Q: The target is primosomal replication protein N from Betaproteobacteria: MSTNKVDLFATITAKEVLRYSPSGMPVLKFSVEHGSEQMEAKNQRRVMLNLDCVVLGDKAVELDQIEVGQTLSLCGFLMNKGVRSKWPVFNVQGFDKN
The starting binder is a nanobody, numbered sequentially along its chain: EVKLVESGGGLVQPGGSLRLSCAASGSDSGFIESGWYRQTPGKQRDLVADIFLGDLIFYGDSVKGRFTISRDNTKNTVYLQMNSLKPEDTAVYYCYGLDFDLNAYWGQGTQVTVSS

The predicted pose of the binder on its target:
Amino acid sequence: MSTNKVDLFATITAKEVLRYSPSGMPVLKFSVEHGSEQMEAKNQRRVMLNLDCVVLGDKAVELDQIEVGQTLSLCGFLMNKGVRSKWPVFNVQGFDKN
Amino acid sequence: EVKLVESGGGLVQPGGSLRLSCAASGSDSGFIESGWYRQTPGKQRDLVADIFLGDLIFYGDSVKGRFTISRDNTKNTVYLQMNSLKPEDTAVYYCYGLDFDLNAYWGQGTQVTVSS
């Protein structure tokens, strides 16, 4: 099994309403923005990223309590939004408010 | 237009096995959740099994250990392997999916009948 694990320090830019799936699973969609300076081939590069996210379960309920504009340490994995989509979604498995 | 089509139902003897398939078509979006419900006449639909992103899987208590849900993203298909079938498993089985826009889709159902 290959690794698909992402850790990202990012700021919430938008949150949708907390909803419940047909099976009763809490589901929250949100968007984040990440900005950083990264070293690549001994050169510093500015990195900006806007990313659509989804979180399930108890973590969705917890994240719903967090205001837009808050910065979090996020962990999870990436996948395409759909079978034919090239656009990623970040599936958040955990976070720390700090 | 998103469509879900179930197949694989039928008549089987107690102790037998069936494999249900649910093929999805017409969506650019994937599913946050896919799963199976079943319904007997006069009763509400009961959760049989569901599968979420990252292969988080749940089963109803009455089917745990006998049924296995899986999916093949390359075929956009969800499967339900049903083993050790009992007469009380007789029902119409519906597949469903929840897309990333939180729209829920349901199939038309496939009949499973378990009788001696």
Where is the site?

A: It spans target strands bearing Arg19, Met25, Val27, Lys29, Val54 and Met79, and loops around Pro22 and Lys81. Every structure and binding outcome here is computed, not measured. The starting nanobody, our first incumbent, has no reliable placement on the target.

Q: Would Phe58 to Tyr, Leu98 to Ser, Phe100 to Gln and Ala104 to Asp likely compromise its hold?

A: Yes, the predicted hold weakens. All make the binder more polar, Phe58 in CDR2 and the rest in CDR3. Losing hydrophobic surface may hurt, but neither design docks reliably enough to tell.

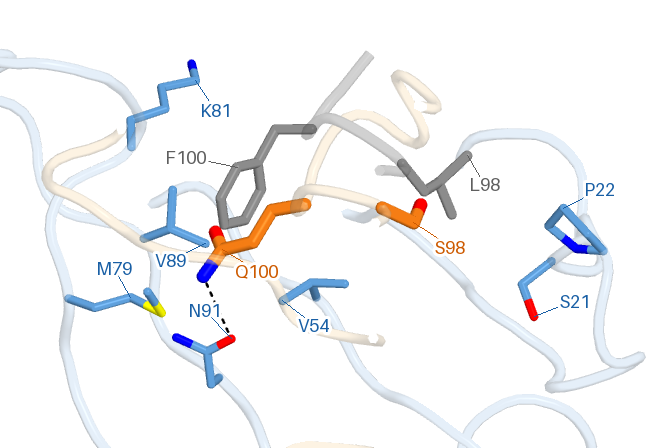
Phe100 to Gln and Leu98 to Ser with target Pro22, Val54 and Lys81; old side chains are gray, new ones orange and target residues blue. Dashes in these pictures mark polar contacts in a single prediction; the discussion ignores those that don't recur across predictions.

Q: Are Ser29 to Ala and Leu53 to Ser together neutral for binding?

A: Yes, neutral in the prediction. CDR1 loses a hydroxyl and CDR2 a greasy side chain, but the placement stays uncertain and neither mutation is kept.

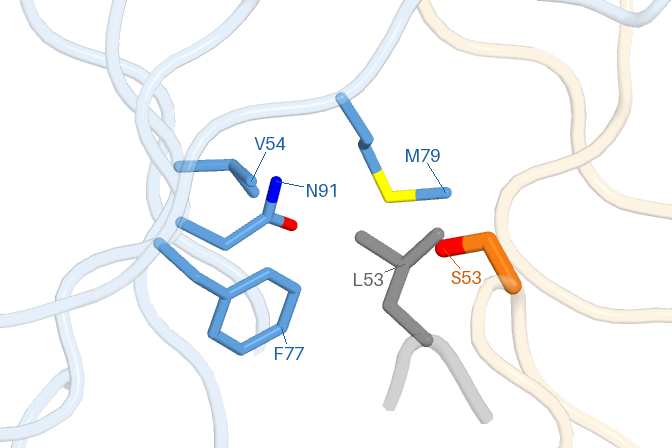
Leu53 to Ser with target Val54, Phe77 and Met79.

Q: Is the binder worse than the incumbent after Gly30 to Trp, Phe52 to Trp, Gly54 to Leu and Leu102 to Ser?

A: Yes, it is predicted to bind worse. CDR1 and CDR2 gain bulk and lose flexible glycines, while CDR3 loses a leucine. No dependable contacts single out a cause.

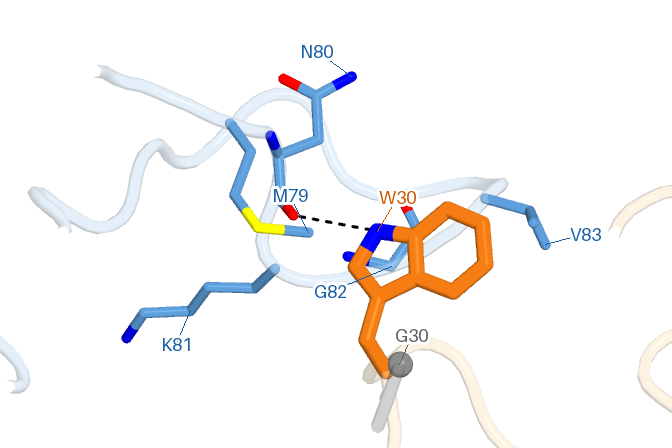
Gly30 to Trp with target Met79, Lys81 and Val83.

Q: With Ser29 to Ala alone, would the binder hold on more firmly?

A: No, the modelled hold is about as firm as before. Removing this CDR1 hydroxyl leaves the docking unresolved.

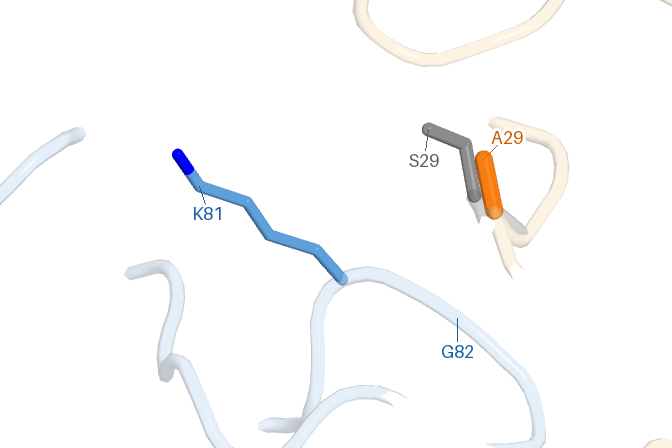
Ser29 to Ala with target Lys81 and Gly82.

Q: What happens to binding with Asp28 to Glu and Phe58 to Tyr?

A: Predicted binding is roughly unchanged. A placement does emerge, with the longer Glu28 grazing target Val83 and Tyr58 resting against target Met25, but it brings no clear gain and the incumbent stays.

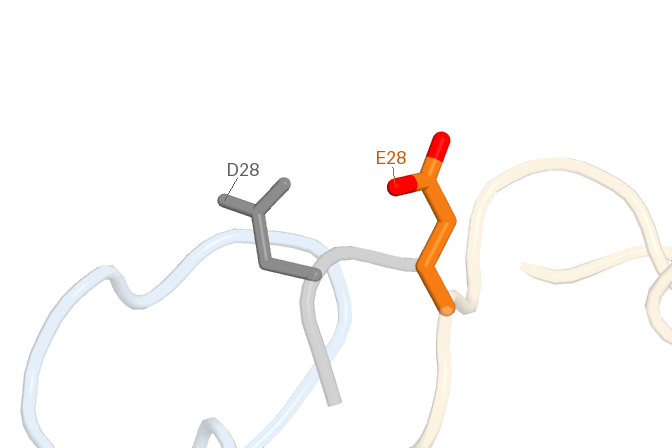
Asp28 to Glu, with the old binder laid onto the new pose and no target residue close enough to draw.

Q: Would you expect Asp28 to Thr to loosen the hold?

A: No, the computed hold is about the same. CDR1 loses a negative charge, and the binder still finds no definite position.

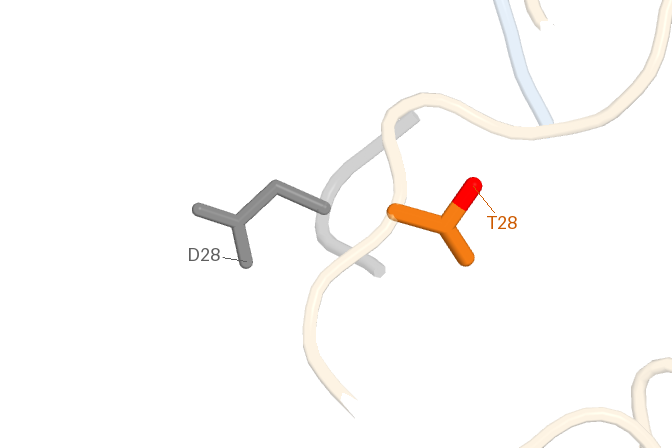
Asp28 to Thr, with the old binder overlaid on the new pose and no target residue within drawing range.

Q: Would Leu102 to Ser on its own likely compromise the hold?

A: Yes, the prediction is weaker. There are no trustworthy contacts to compare, but this isolated mutation suggests that CDR3 benefits from leucine's bulk or greasiness here.

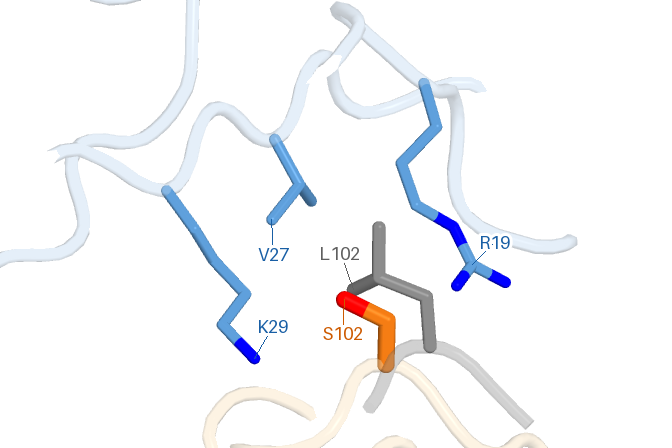
Leu102 to Ser with target Arg19, Val27 and Lys29.

Q: Is Glu33 to Arg a neutral change?

A: No, it is predicted to be detrimental. Reversing this CDR1 charge may suit a site rich in lysine and arginine poorly, though the docking is too uncertain to confirm that.

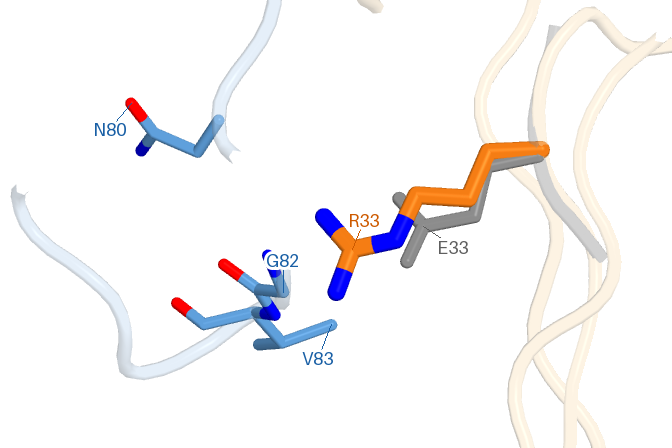
Glu33 to Arg, with the old binder laid onto the new pose, beside target Asn80, Gly82 and Val83.

Q: Is the binder worse than the incumbent after Asp101 to Glu?

A: No, it is expected to bind about the same. This CDR3 side chain lengthens and keeps its charge, without settling the placement.

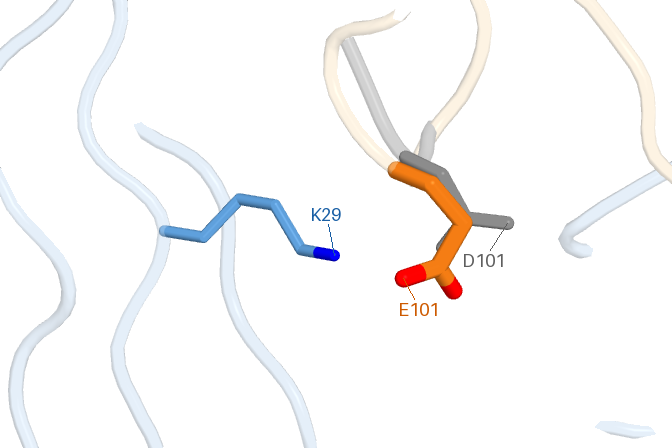
Asp101 to Glu with target Lys29.

Q: Would Leu102 to Thr give a firmer hold?

A: No, the modelled hold is less firm. Again no contacts can be trusted, but threonine, like serine, is smaller and more polar than leucine, so position 102 may need a larger side chain.

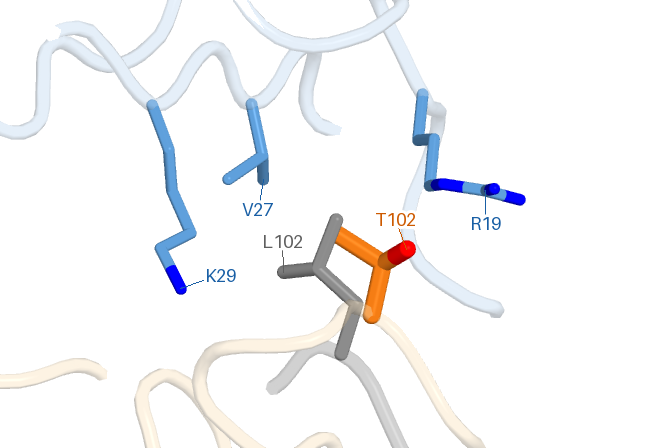
Leu102 to Thr with target Arg19, Val27 and Lys29.

Q: What happens with Leu98 to Trp and Phe100 to Trp?

A: Predicted binding improves, and this becomes the incumbent. The previously unplaced binder now has a definite position. In CDR3, Trp98 lies against target Arg19, Tyr20, Ser21, Pro22 and Val27. Trp100 meets target Val54, Lys81 and Val89 and hydrogen-bonds to the backbone of Lys81, while its own backbone bonds to target Lys29. Broad indole rings probably suit these nonpolar patches and long side-chain stems, though the pair shares the credit.

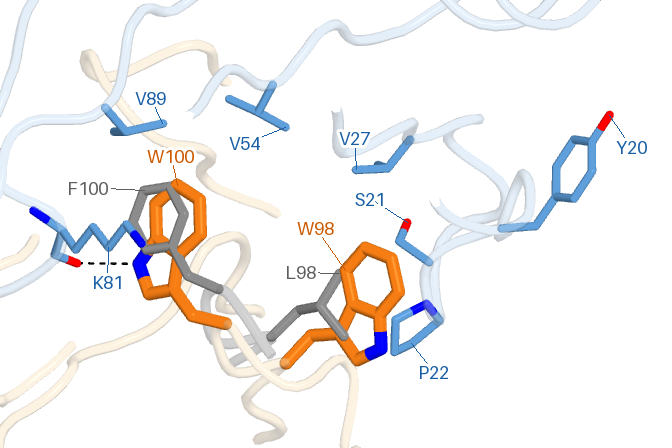
Phe100 to Trp and Leu98 to Trp with target Tyr20, Pro22, Val27, Val54 and Lys81.

Q: Would you expect Asp50 to Glu, Phe58 to Met, Tyr96 to Phe and Trp100 to Tyr to loosen the hold?

A: Yes, it loosens in the prediction, and the placement becomes uncertain again. In the incumbent, Asp50 hydrogen-bonds to target Ser23, Phe58 touches target Met25, Tyr96 touches target Pro22, and Trp100 covers its valine patch. Even conservative swaps may upset so many contacts, but none can be blamed individually.

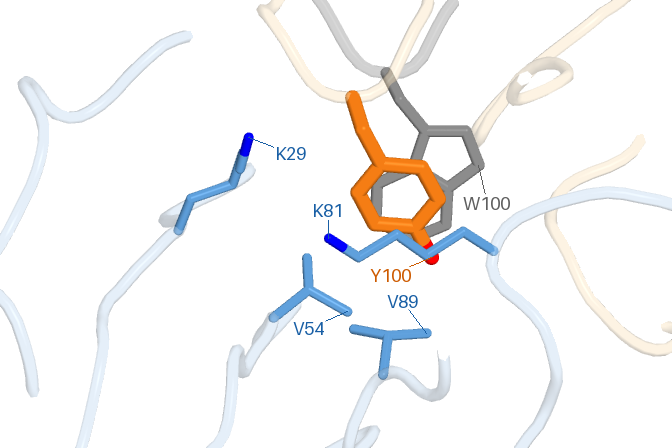
Trp100 to Tyr with target Lys29, Val54, Lys81 and Val89.

Q: Would Leu102 to Tyr likely compromise the hold?

A: Unlikely; the predicted hold tightens greatly, making this the incumbent. Leucine touches only target Arg19, whereas tyrosine lies against both Arg19 and Lys29 and hydrogen-bonds to target Glu16. Its ring probably suits the long basic side chains while carrying a hydroxyl out to the acid, a reach that serine and threonine lack. Binder Asp50 and Leu53 also gain contact with target Ser23 and Lys81, respectively.

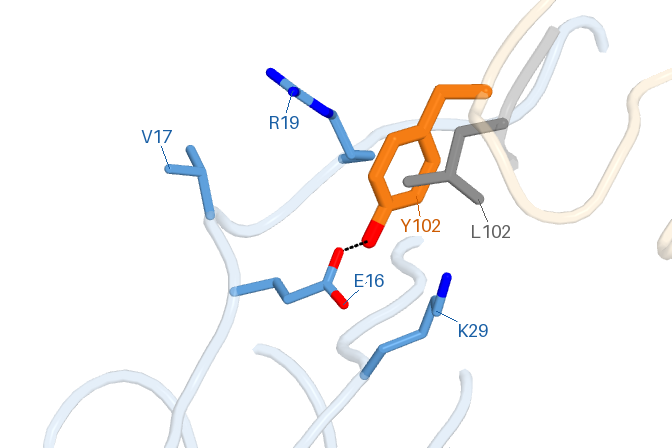
Leu102 to Tyr with target Glu16, Arg19 and Lys29.

Q: Are Ser29 to Asp, Leu53 to Val, Gly54 to Asn and Asn103 to Asp neutral together?

A: No, they are predicted to be beneficial, and all enter the incumbent. Ser29 only brushes target Lys81, while Asp29 sits against it and forms a backbone-to-backbone hydrogen bond with target Gly82. Val53 keeps leucine's contact with target Met79 but gives up Lys81. Position 54 trades a faint touch on Met79 for faint ones on target Leu56, Phe77 and Asn91, and position 103 has no lasting contact either way.

Elsewhere, binder Asp28 bonds backbone to backbone with target Ser85, Ile32 reaches target Val27 and Phe52 reaches target Leu56, while Leu47 and Asp50 lose their packing against target Ser23. Extra negative charge may suit this basic surface, but no mutation is isolated.

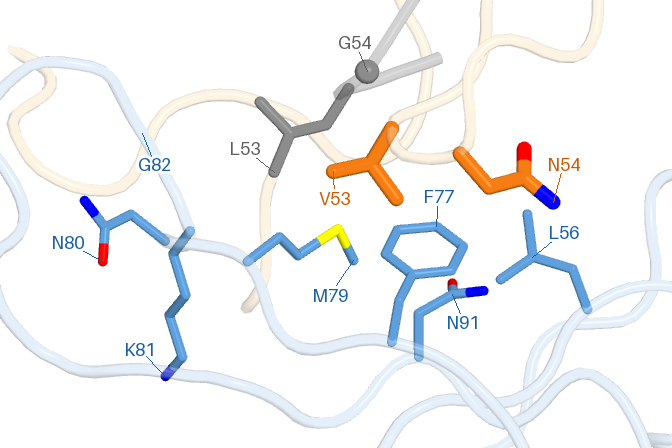
Leu53 to Val and Gly54 to Asn with target Leu56, Phe77, Met79 and Lys81.

Q: Is the binder worse than the incumbent after Asp28 to Lys, Phe52 to Ile, Trp98 to Thr and Tyr102 to Gln?

A: Yes, it is predicted to bind far worse, with no reliable placement left. The mutations remove the rings covering target Met25 and Leu56, the stretch from Arg19 to Pro22, and Lys29. They also put a positive charge where Asp28 adjoins target Arg84. Any of these could contribute.

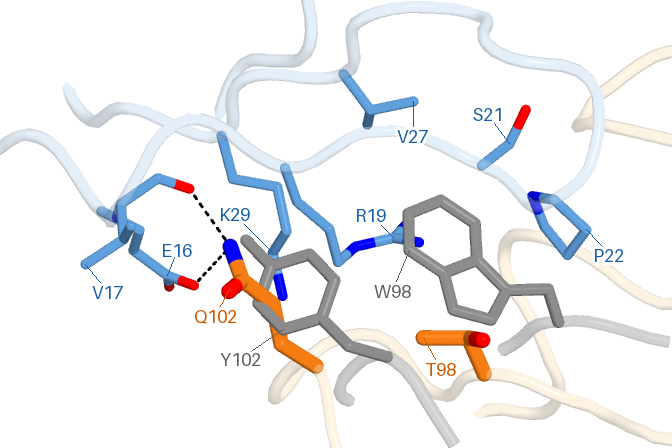
Tyr102 to Gln and Trp98 to Thr with target Glu16, Arg19, Pro22 and Lys29.

Q: Would Tyr96 to Leu give a firmer hold?

A: Yes, the computed hold is firmer, and this becomes the incumbent. Both residues, at the base of CDR3, touch target Pro22. With leucine, binder Glu33 gains contact with target Ser21, and both Glu33 and framework Tyr37 hydrogen-bond to the backbone of target Ser23. The smaller side chain probably lets that target loop settle closer.

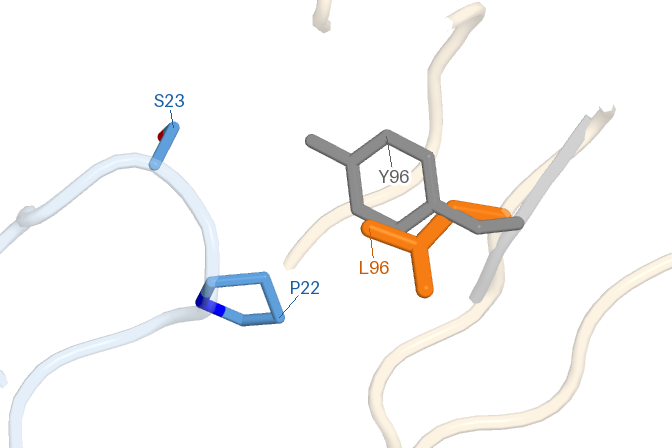
Tyr96 to Leu with target Pro22 and Ser23.

Q: What happens with Asn54 to Trp?

A: Predicted binding gets weaker, so the asparagine stays. Where it only skims the target, tryptophan presses against target Phe77 and Met79. However, binder Asp28 loses its packing against target Arg84, and Glu33 loses its packing against target Ser21. The bulky CDR2 ring may shift the binder, costing more elsewhere than it gains locally.

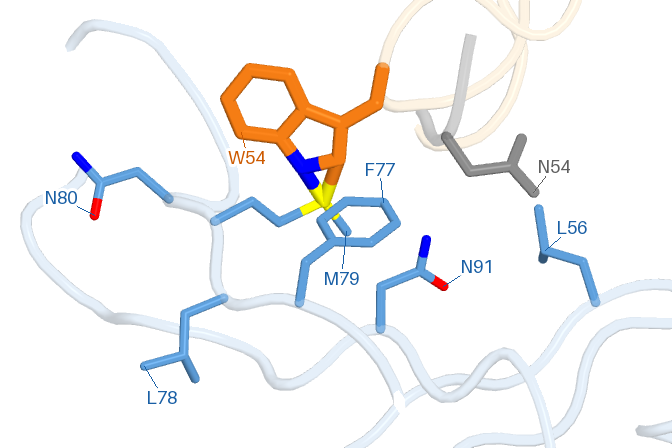
Asn54 to Trp with target Leu56, Phe77 and Met79.

Q: Would you expect Asp28 to His, Gly30 to Trp, Glu33 to Trp and Trp100 to Phe to loosen the hold?

A: Yes, the predicted hold loosens greatly, and the docking turns unreliable. In the incumbent, Asp28 forms a salt bridge with target Arg84, Glu33 hydrogen-bonds to target Ser21 and Ser23, and Gly30 skims target Lys81 and Gly82. Losing the acids, crowding the glycine's position and shrinking the ring over target Val54 and Val89 are all plausible causes.

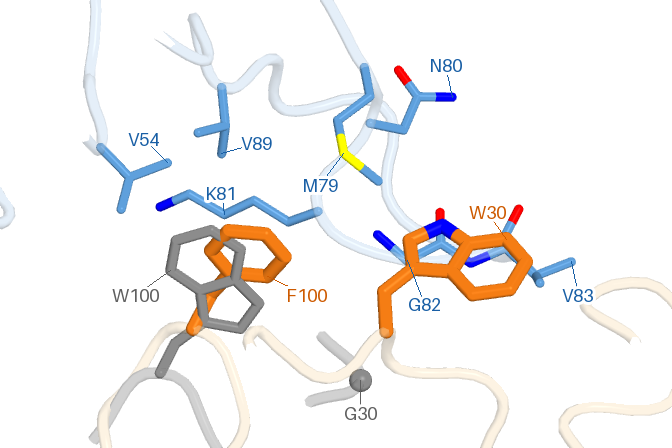
Trp100 to Phe and Gly30 to Trp with target Val54, Lys81, Gly82 and Val89.

Q: Which design is best overall?

A: The one completed by Tyr96 to Leu, which also carries Asp29, Val53, Asn54, Trp98, Trp100, Tyr102 and Asp103. It has a confident modelled interface and is predicted to bind far better than the start. Its sequence is: EVKLVESGGGLVQPGGSLRLSCAASGSDDGFIESGWYRQTPGKQRDLVADIFVNDLIFYGDSVKGRFTISRDNTKNTVYLQMNSLKPEDTAVYYCLGWDWDYDAYWGQGTQVTVSS

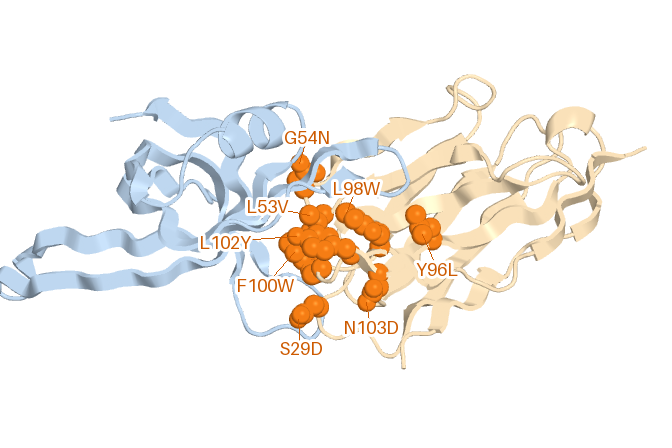
The whole final complex, with the target pale blue, the binder pale orange and side chains that differ from the start as orange spheres.

Q: What does this target want from a binder?

A: The predictions favor large aromatics in CDR3: Trp98 over target Arg19 to Pro22 and Val27, Trp100 over target Val54, Lys81 and Val89, and Tyr102 along target Arg19 and Lys29, reaching Glu16. Against target Pro22, they prefer leucine to tyrosine at position 96.

Around that core, the favored design has acidic Asp28 and Asp29 by target Arg84 and Lys81, and Glu33, Tyr37 and Asp50 hydrogen-bonding to target Ser23. Its hydrophobic Phe52, Val53 and Phe58 cover target Met25, Leu56 and Met79.

The predictions argue against small polar residues at binder position 102, arginine at 33 and tryptophan at 54. They also disfavor replacing the tryptophans at 98 and 100, though that evidence comes only from combined mutations.